# Reshaping a minibinder for a Paenibacillus regulator

The starting design is a helical minibinder of 71 residues that rests its first helix, third helix and an intervening loop against a loop-rich surface of a putative transcriptional regulator from Paenibacillus. All structures and outcomes here are computed predictions, and real binding may differ.

Target sequence: MLSLSTDEQSLLVYEALASKPRLAILRMVAEQPLSVKEIADRLSFSSATVTVHIRKLEEAGLLLCRAAPGKHGQQKICSLTHAQFEGRFDKQRHADHSYTCSIRVGHYTDYAIKPTCGLAASSGFIGQIDDPRYFSDPLHFNADVIWFGEGYVEYRIPNYLLKYQQLERLEISLEMCSEAPGANENWPSDIFFELNRRHVGTWTCPGDFGDKRGALNPDWWPRINKTQYGLLKIITINEEGSFIDGLPLSGVTIRDLDLAYGADIPLRIGVAPDARHVGGVTLFGQQFGNYNQNIEVEFRCKPSGAPPR

Starting binder sequence: MDSEIERERRFRELISRLWDALFGEDGDLDEIERLLDELREVGPDFESADVLEYLRRQYEELRRQRRRRRR

Structure prediction before any mutation:
């Protein structure tokens, strides 16, 4: 989460956002990382024009751009630095009211899954693909991509909230897609999310994407008949309900989660056996797919001046 | 839906059923053999031939273990 206010640093971000071309760039890159050439082609702009816009977005901290091999030598691949931002007019200090944690996709503490399935680290596959017993292998902690056809994995989100803090929002960001045997952009899956044993909602993922190579995938990752990337999703639970990318998922509020002081928070992600679309799920961490991140969790508490409840 | 999508769905179904039969409740050896044969027909090109060979080795080990229990 990028936090903005009325200070001079925030002005750079507001100036970068005040542009139809730059908003279009952000929308495109939000779906997947793109090269400067790809952005230019889609907008019907010159590469020089796009480079100026990219520079402004970079300077504002909204894009991360890196060199990568391309057809004609190095190309510049641009990705989002933040999934969303929040603006405030008061001088509240955000660091005092929020914290984040990062959970690698292999760091689940429980699972019940069925094939097709597997795990991989940047160095290679972990064990035998389609053998679900490798989800218990000690090396599973090294996985940066996992996939399964049905069932769930469970993570334990550490809970560092203090007794006097009032949590107003919990946000979870991750890259995911469905799980076809190879890759198939028309492979729907009803992926559910459970927090603190409460069903937060179900999102129907459209497919398992393999039409382009994932920008981060290791060179050894298969190029054909294999998942390449997912979609970056942001699940938000607040005082109004639960949302995915700002769209309603359910009426489950932060209060309904009934989070307890000193207790970690189970997070389950999966596909129920009785779902309408049992299309599996692929979870991407760092070094795979299009977004170089783990499962990112943000806790946001009410400001210290708020009345206790 | 086209024949490739149907093959993908069948492949996934066969893998899931095969693992249930091999490692779940007491599996029917004849059913496992039929599933392995059908998997060979449906989709070695979705996964490496290694997956099919790996599953066949698990089946042979299960057969061997059941013979030992009867003796």
């Amino acid at each position: 989460m990028l936090s903005l206010s009325t200070d001079e640093q925030s002005l750079l971000v507001y100036e970068a956002l005040a542009s139809k071309p730059r908003l279009a760039i952000l929308r495109m890159v939000a779906e997947q990382p793109l090269s400067v050439k790809e952005i230019a082609d889609r907008l019907s702009f010159s590469s020089a024009t796009v480079t100026v816009h990219i520079r402004k977005l970079e300077e504002a901290g909204l894009l991360l751009c890196r060199a990568a091999p391309g057809k004609h030598g190095q190309q510049k691949i641009c990705s989002l630095t933040h999934a969303q931002f929040e603006g405030r007019f008061d001088k509240q200090r955000h660091a005092d009211h929020s914290y984040t944690c990062s959970i690698r996709v292999g760091h689940y503490t429980d699972y019940a899954i069925k094939p097709t399935c597997g795990l991989a680290a940047s160095s290679g596959f972990i064990g035998q693909i389609d053998d679900p017993r490798y989800f218990s292998d000690p090396l599973h902690f090294n996985a940066d991509v996992i996939w399964f056809g049905e069932g769930y994995v469970e993570y334990r989100i550490p809970n560092y909230l203090l007794k006097y803090q009032q949590l107003e929002r919990l946000e979870i960001s991750l890259e995911m897609c469905s799980e076809a045997p190879g890759a198939n952009e028309n492979w729907p899956s009803d992926i559910f999310f459970e927090l603190n044993r409460r069903h937060v909602g179900t999102w129907t993922c459209p497919g398992d994407f393999g039409d382009k190579r994932g920008a981060l995938n290791p060179d050894w990752w298969p190029r054909i008949n294999k998942t390449q990337y997912g979609l970056l999703k942001i699940i938000t639970i607040n005082e109004e309900g639960s949302f995915i990318d700002g769209l309603p998922l359910s009426g489950v509020t932060i209060r309904d989660l009934d989070l307890a002081y000193g207790a970690d928070i189970p997070l389950r992600i999966g596909v129920a056996p009785d779902a309408r679309h049992v299309g599996g799920v692929t979870l991407f961490g760092q070094q795979f797919g299009n977004y170089n991140q783990n499962i990112e969790v943000e806790f946001r508490c009410k400001p210290s001046g708020a009345p206790p409840r | 839906m086209d024949s490739e999508i149907e093959r993908e769905r069948r492949f996934r179904e066969l893998i899931s059923r095969l693992w249930d039969a091999l490692f779940g409740e007491d599996g029917d050896l004849d059913e496992i053999e039929r599933l392995l044969d059908e998997l060979r027909e449906v989709g070695p090109d979705f996964e490496s031939a290694d997956v099919l060979e790996y599953l066949r080795r698990q089946y042979e080990e299960l057969r061997r273990q059941r013979r030992r229990r009867r003796r």

Below, residues numbered above 100 belong to the target and all others to the binder. On helix 1, E8, R9 and F11 cover a patch around P181 and W187, and R12 hydrogen-bonds to the backbone of G149 and V278. I15 and W19 lie against P115 and D130, D20 forms a salt bridge with K114, and F23 meets R133. In the loop, D45 reaches N225 and F46 touches P181, while helix 3 sets V51 and Y54 along Q128 to D131.

Each candidate is made from, and compared with, the incumbent, the best design so far.

## 1. F23L/E47L/V51T

What does F23L/E47L/V51T do? It gives a far better predicted binder, which becomes the incumbent. E47 sat near the target's D130, so the uncharged leucine plausibly relieves repulsion, even without a lasting contact of its own. T51 trades valine's packing against I129 and D130 for a hydrogen bond to Q128. L23 stays against R133, which now also touches W19 and hydrogen-bonds to Q58. The replacements share the credit.

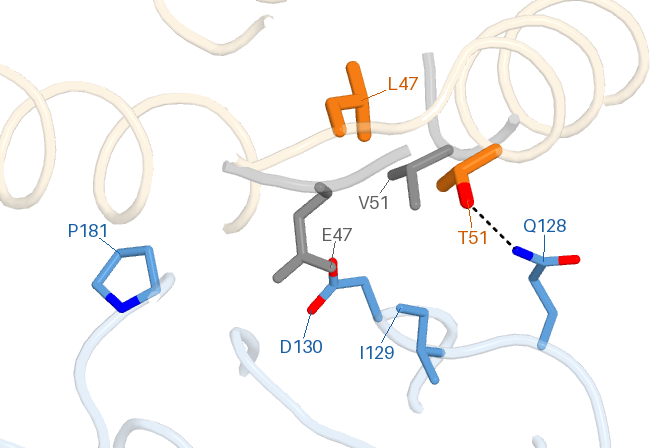
V51T and E47L near target Q128, I129 and D130, with old side chains gray, new ones orange and target residues blue. These views use one predicted model apiece and draw its polar contacts as dashes; the description keeps to bonds found in a majority of the models.

## 2. R12K/L14V

How does R12K/L14V fare? A much weaker binder is expected, and the incumbent stays. Lysine keeps arginine's hydrogen bonds to the G149 and V278 backbone, with its packing shifting from V278 to G149. Position 14 has no lasting target contact either way. The contacts do not explain the loss, though valine's low helix propensity might contribute.

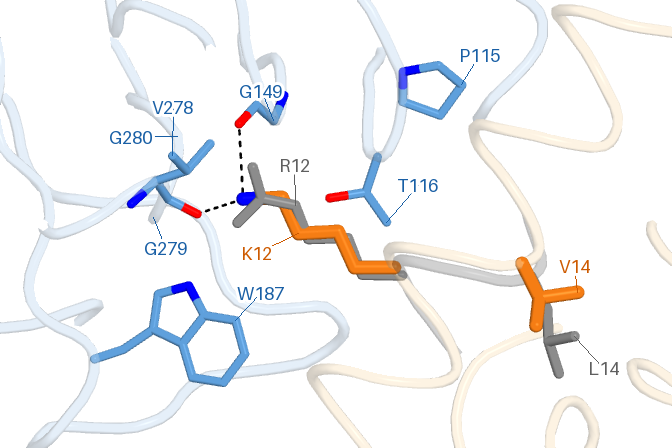
R12K and L14V, with target G149, W187 and V278.

## 3. P44V/Y54H

What follows from P44V/Y54H? The pair is predicted to be beneficial and is carried forward. The smaller histidine ring still touches Q128 and hydrogen-bonds to D131, while position 44 remains off the interface. E8 gains a hydrogen bond to the G182 backbone, and R12 shifts its packing from V278 to P181 and W187, although T51 loses its bond to Q128 and W19 leaves P115. The benefit may come from this resettling.

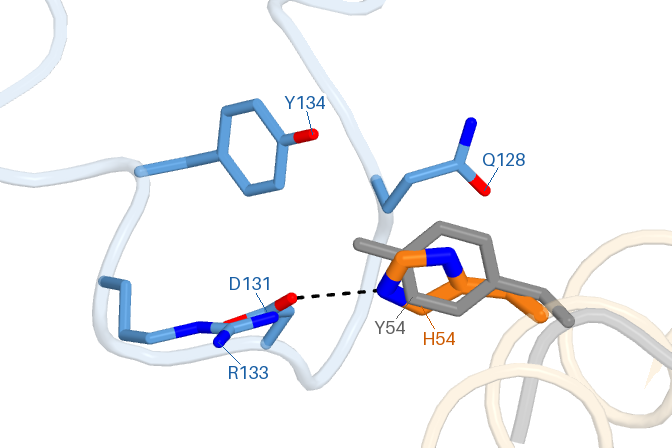
Y54H beside target Q128, D131 and R133.

## 4. R9K/D45N/D50R

What happens with R9K/D45N/D50R? This is a far poorer predicted binder and is dropped. In the incumbent, R9 lies against W187, the D45 backbone hydrogen-bonds to N225, and D50 grazes Q128. The candidate cannot be placed reliably on the target, so its contacts cannot show which replacement matters.

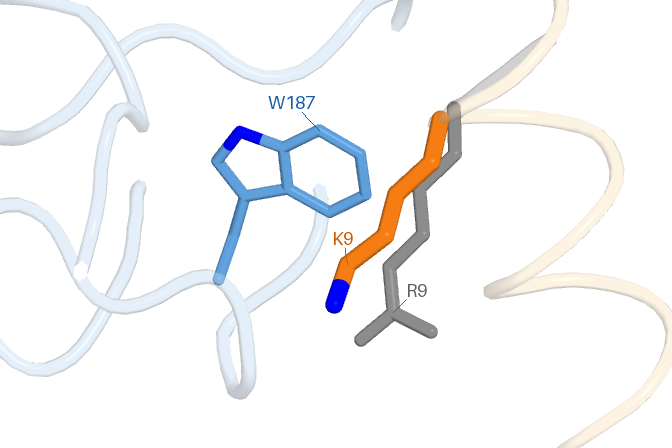
R9K beside target W187.

## 5. E8L/D50L

Does E8L/D50L change anything? It is predicted to be neutral, so the incumbent stands. L8 still covers P181 and W187 but cannot make glutamate's hydrogen bonds to G182 and N184, and L50 loses a faint contact with Q128. The binder's loop releases N225 and P181, while L47 finds F125 and I129. New nonpolar contacts may offset the losses.

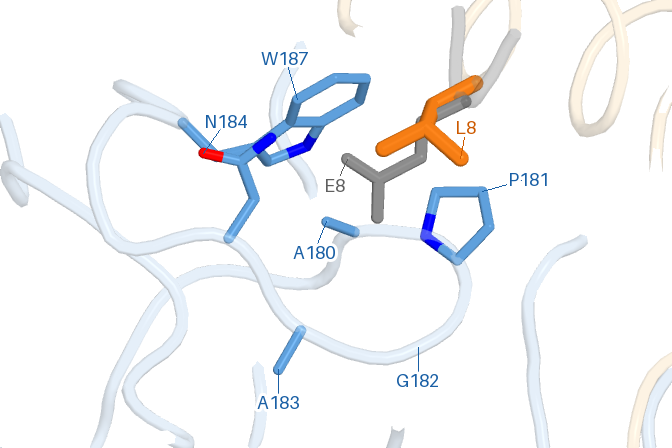
E8L among target P181, G182, N184 and W187.

## 6. I15V/F46I

Where does I15V/F46I lead? The candidate is expected to be a weaker binder and is set aside. V15 retains isoleucine's partners, P115 and D130, while I46 keeps P181 but loses G182. Nearby, E8 loses its bond to G182, and R12 leaves P181 and W187. The smaller side chains may fill the interface less snugly.

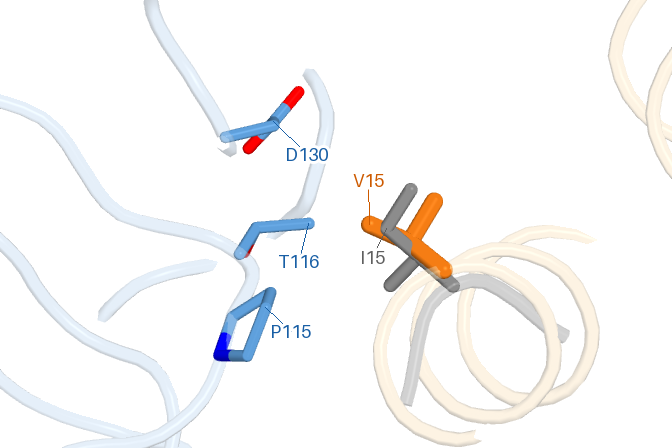
I15V near target P115, T116 and D130.

## 7. E8Q/D20T/F46L

What is the effect of E8Q/D20T/F46L? Predicted binding is about the same, and the replacements are not kept. Q8 still hydrogen-bonds to N184 and exchanges the G182 backbone for that of P181 and A183. L46 touches P181 and N225, and T20 gives up a marginal contact with K114. A richer hydrogen-bond network brings no net gain here.

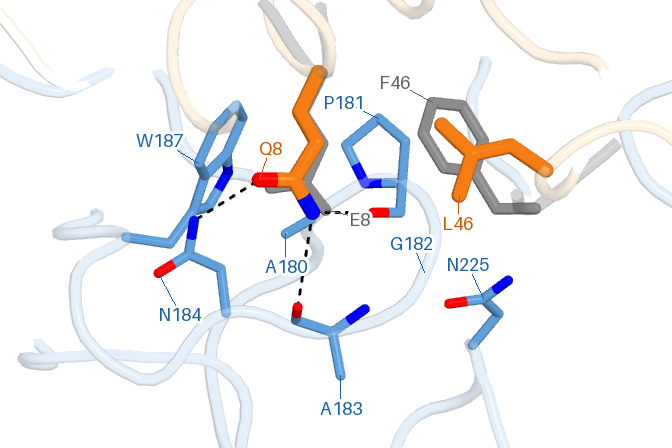
E8Q and F46L with target P181, A183, N184 and N225.

## 8. I15P/W19Y

How does the design respond to I15P/W19Y? The pair is predicted to be strongly deleterious and is discarded. I15 lay against P115 and D130, while W19 hydrogen-bonded to the D130 backbone and covered D131 to R133. No dependable binding arrangement remains. Proline probably disrupts helix 1, and tyrosine may not reproduce tryptophan's broad surface and bonding geometry.

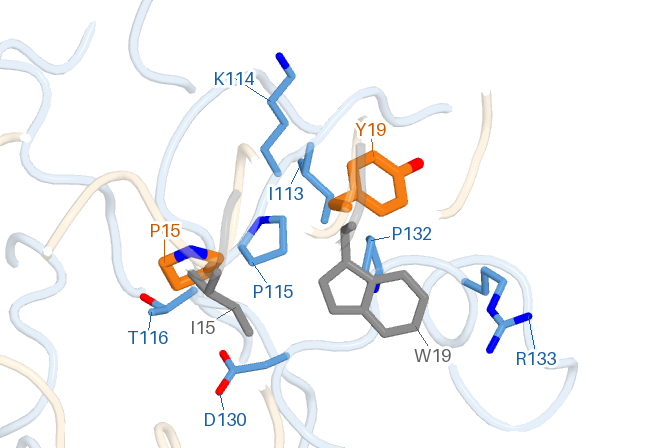
I15P and W19Y with target P115, D130, P132 and R133.

## 9. R9T/W19Y

What about R9T/W19Y? It yields a much poorer predicted binder, leaving the incumbent in place. Both the contact of R9 with W187 and that of W19 with D130 to R133 are at stake, and the new placement is uncertain. W19Y recurs in a large loss, which suggests that tryptophan matters without isolating it.

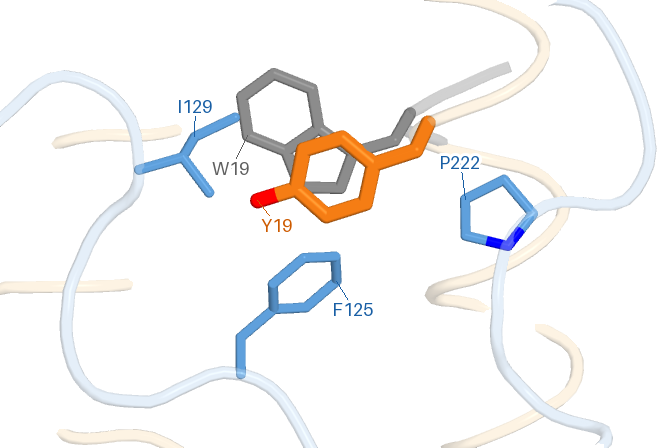
W19Y, with the old binder laid onto the new pose, near target F125, I129 and P222.

## 10. F11Y/I15V

What comes of F11Y/I15V? It is expected to bind far more weakly and is not adopted. F11 rested on T116 and P181, and I15 on P115 and D130. Adding a hydroxyl to one while shortening the other might disturb this continuous patch, but the modelled complex is too uncertain to tell.

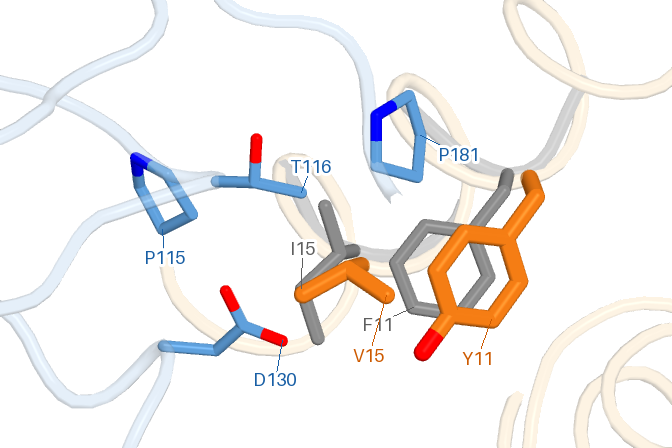
F11Y and I15V with target P115, T116, D130 and P181.

## 11. E8A/R12K

How does E8A/R12K compare? It is a better predicted binder and takes over as incumbent. A8 touches P181 and W187 without glutamate's hydrogen bonds. K12 gives up arginine's packing against T116, P181 and W187 but still bonds to the G149 and V278 backbone, whose carbonyls suit its charged amine. W19 regains P115, while D45 loses its bond to N225. R12K also appeared in candidate 2, so that loss probably reflects L14V or the different background.

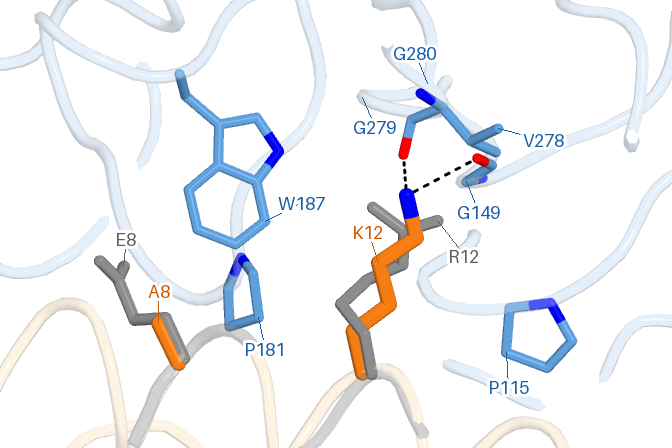
E8A and R12K with target G149, P181, W187 and V278.

## 12. S16L/L23Y

What does S16L/L23Y bring? The prediction is strongly deleterious, and neither replacement is kept. L16 presses against K114 and P115, which serine only brushed. Y23 keeps R133, adds P132 and hydrogen-bonds to D131, but I15 loses D130. The added bulk may lever helix 1 out of its preferred position.

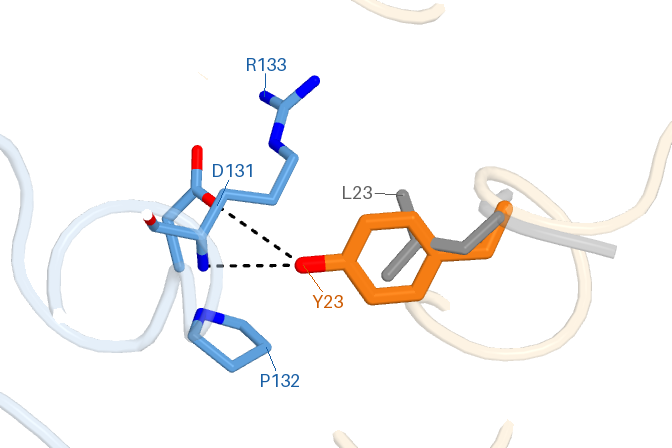
L23Y beside target D131, P132 and R133.

## 13. F11Y/I15V/R67A

How does F11Y/I15V/R67A turn out? It is predicted to be neutral, and the incumbent remains. Y11 keeps T116 and P181, V15 keeps P115 and D130, and position 67 stays off the interface. The contrast with candidate 10 may reflect the A8 and K12 background or R67A; the contacts do not settle it.

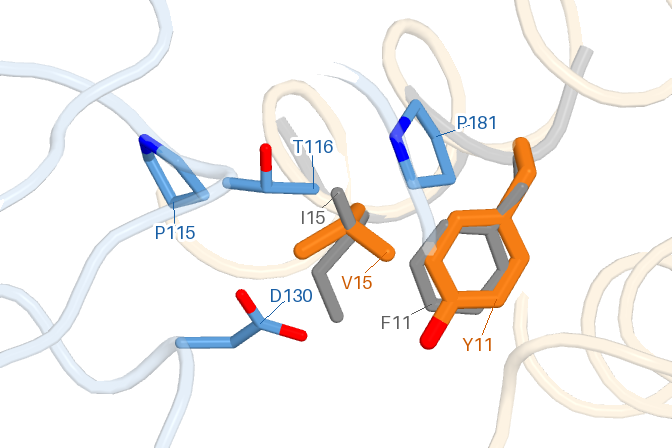
F11Y and I15V beside target P115, T116, D130 and P181.

## 14. F11Y/D50E

Does F11Y/D50E shift the balance? An equally good binder is expected, so nothing is carried forward. Y11 preserves the ring's packing and adds a hydrogen bond to D130, while L23 loses R133. E50, like aspartate, only skims Q128. Either aromatic ring seems acceptable at position 11 in this background.

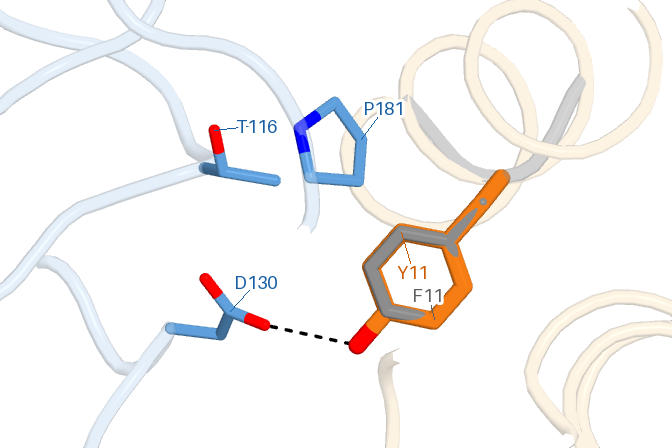
F11Y with target T116, D130 and P181.

## 15. K12Q/D50E

What results from K12Q/D50E? Predicted binding is essentially unchanged, and the incumbent holds. Q12 leaves G149 and V278, instead hydrogen-bonding to T116 and the E179 backbone and touching P181. E50 remains marginal. A neutral side chain can apparently substitute for lysine by finding other partners.

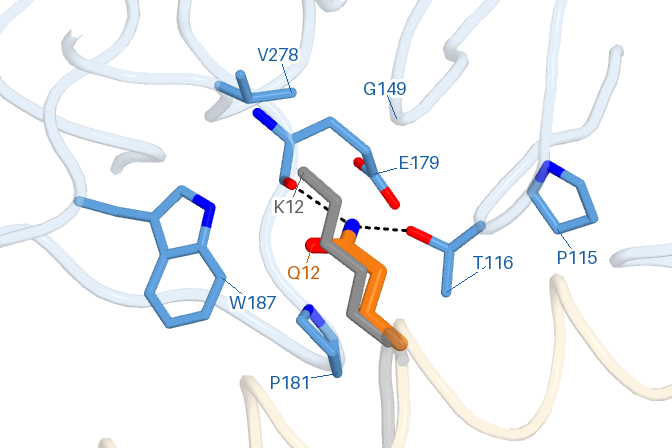
K12Q among target T116, G149, E179, P181 and V278.

## 16. A8F/F46M/H54E

What does A8F/F46M/H54E produce? The result is a far poorer predicted binder, which is dropped. F8 keeps P181 but loses W187, and M46 leaves P181. E54 loses histidine's hydrogen bond to D131 and scarcely reaches Q128, while Q58 releases R133. Repulsion between E54 and D131 is plausible, though any of the replacements could contribute.

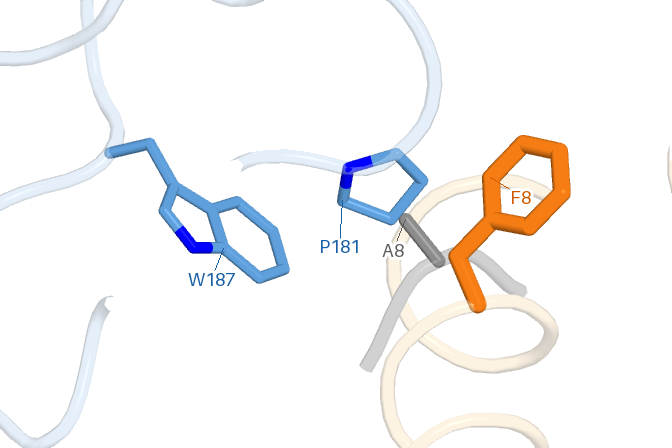
A8F beside target P181 and W187.

## 17. A8I/D45E

How does A8I/D45E perform? It is expected to be a much weaker binder and is not retained. I8 touches P181 and W187 as alanine did, and position 45 still only grazes N225. However, K12 loses its packing and hydrogen bond with G149. Isoleucine's branching close to the backbone may nudge helix 1 aside, although D45E cannot be excluded.

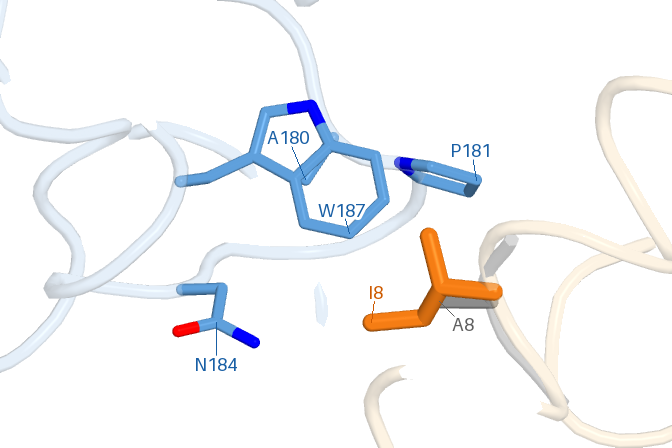
A8I near target P181, N184 and W187.

## What this target wants

The best design is candidate 11, a far better predicted binder than the start, with a confidently modelled interface. It carries E8A/R12K/F23L/P44V/E47L/V51T/Y54H.

Final binder sequence: MDSEIERARRFKELISRLWDALLGEDGDLDEIERLLDELREVGVDFLSADTLEHLRRQYEELRRQRRRRRR

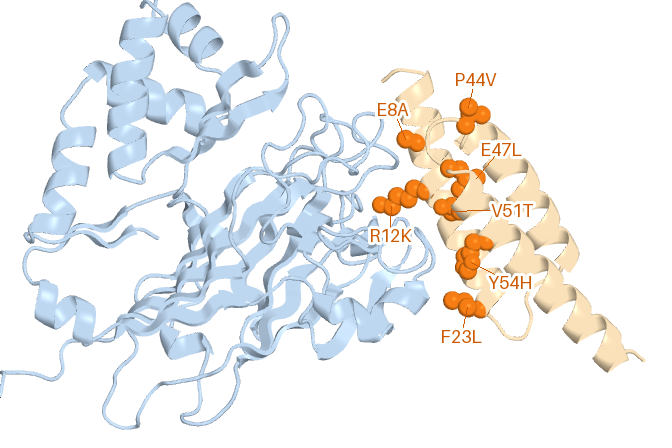
The final complex, with the target pale blue, the binder pale orange and side chains that differ from the start as orange spheres.

The predictions favor an interface carried mainly by helix 1. Against the target's P181 and W187, alanine suffices at position 8, with R9 beside it and an aromatic ring at 11. Position 12 suits a hydrogen-bond donor, such as lysine reaching the G149 and V278 backbone. Isoleucine at 15 and tryptophan at 19 cover P115 and the D130 region, flanked by D20 pairing with K114 and L23 against R133.

Beyond that helix, the favored design keeps F46 against P181, an uncharged residue at 47, histidine at 54 bonding to D131, and Q58 bonding to R133.

The predictions disfavor acidic side chains near D130 and D131, proline within helix 1, added bulk at 16 and 23, phenylalanine or isoleucine at 8, and replacing R9 or W19. Each warning is an inference from combined replacements, and extra contacts alone do not reliably improve predicted binding.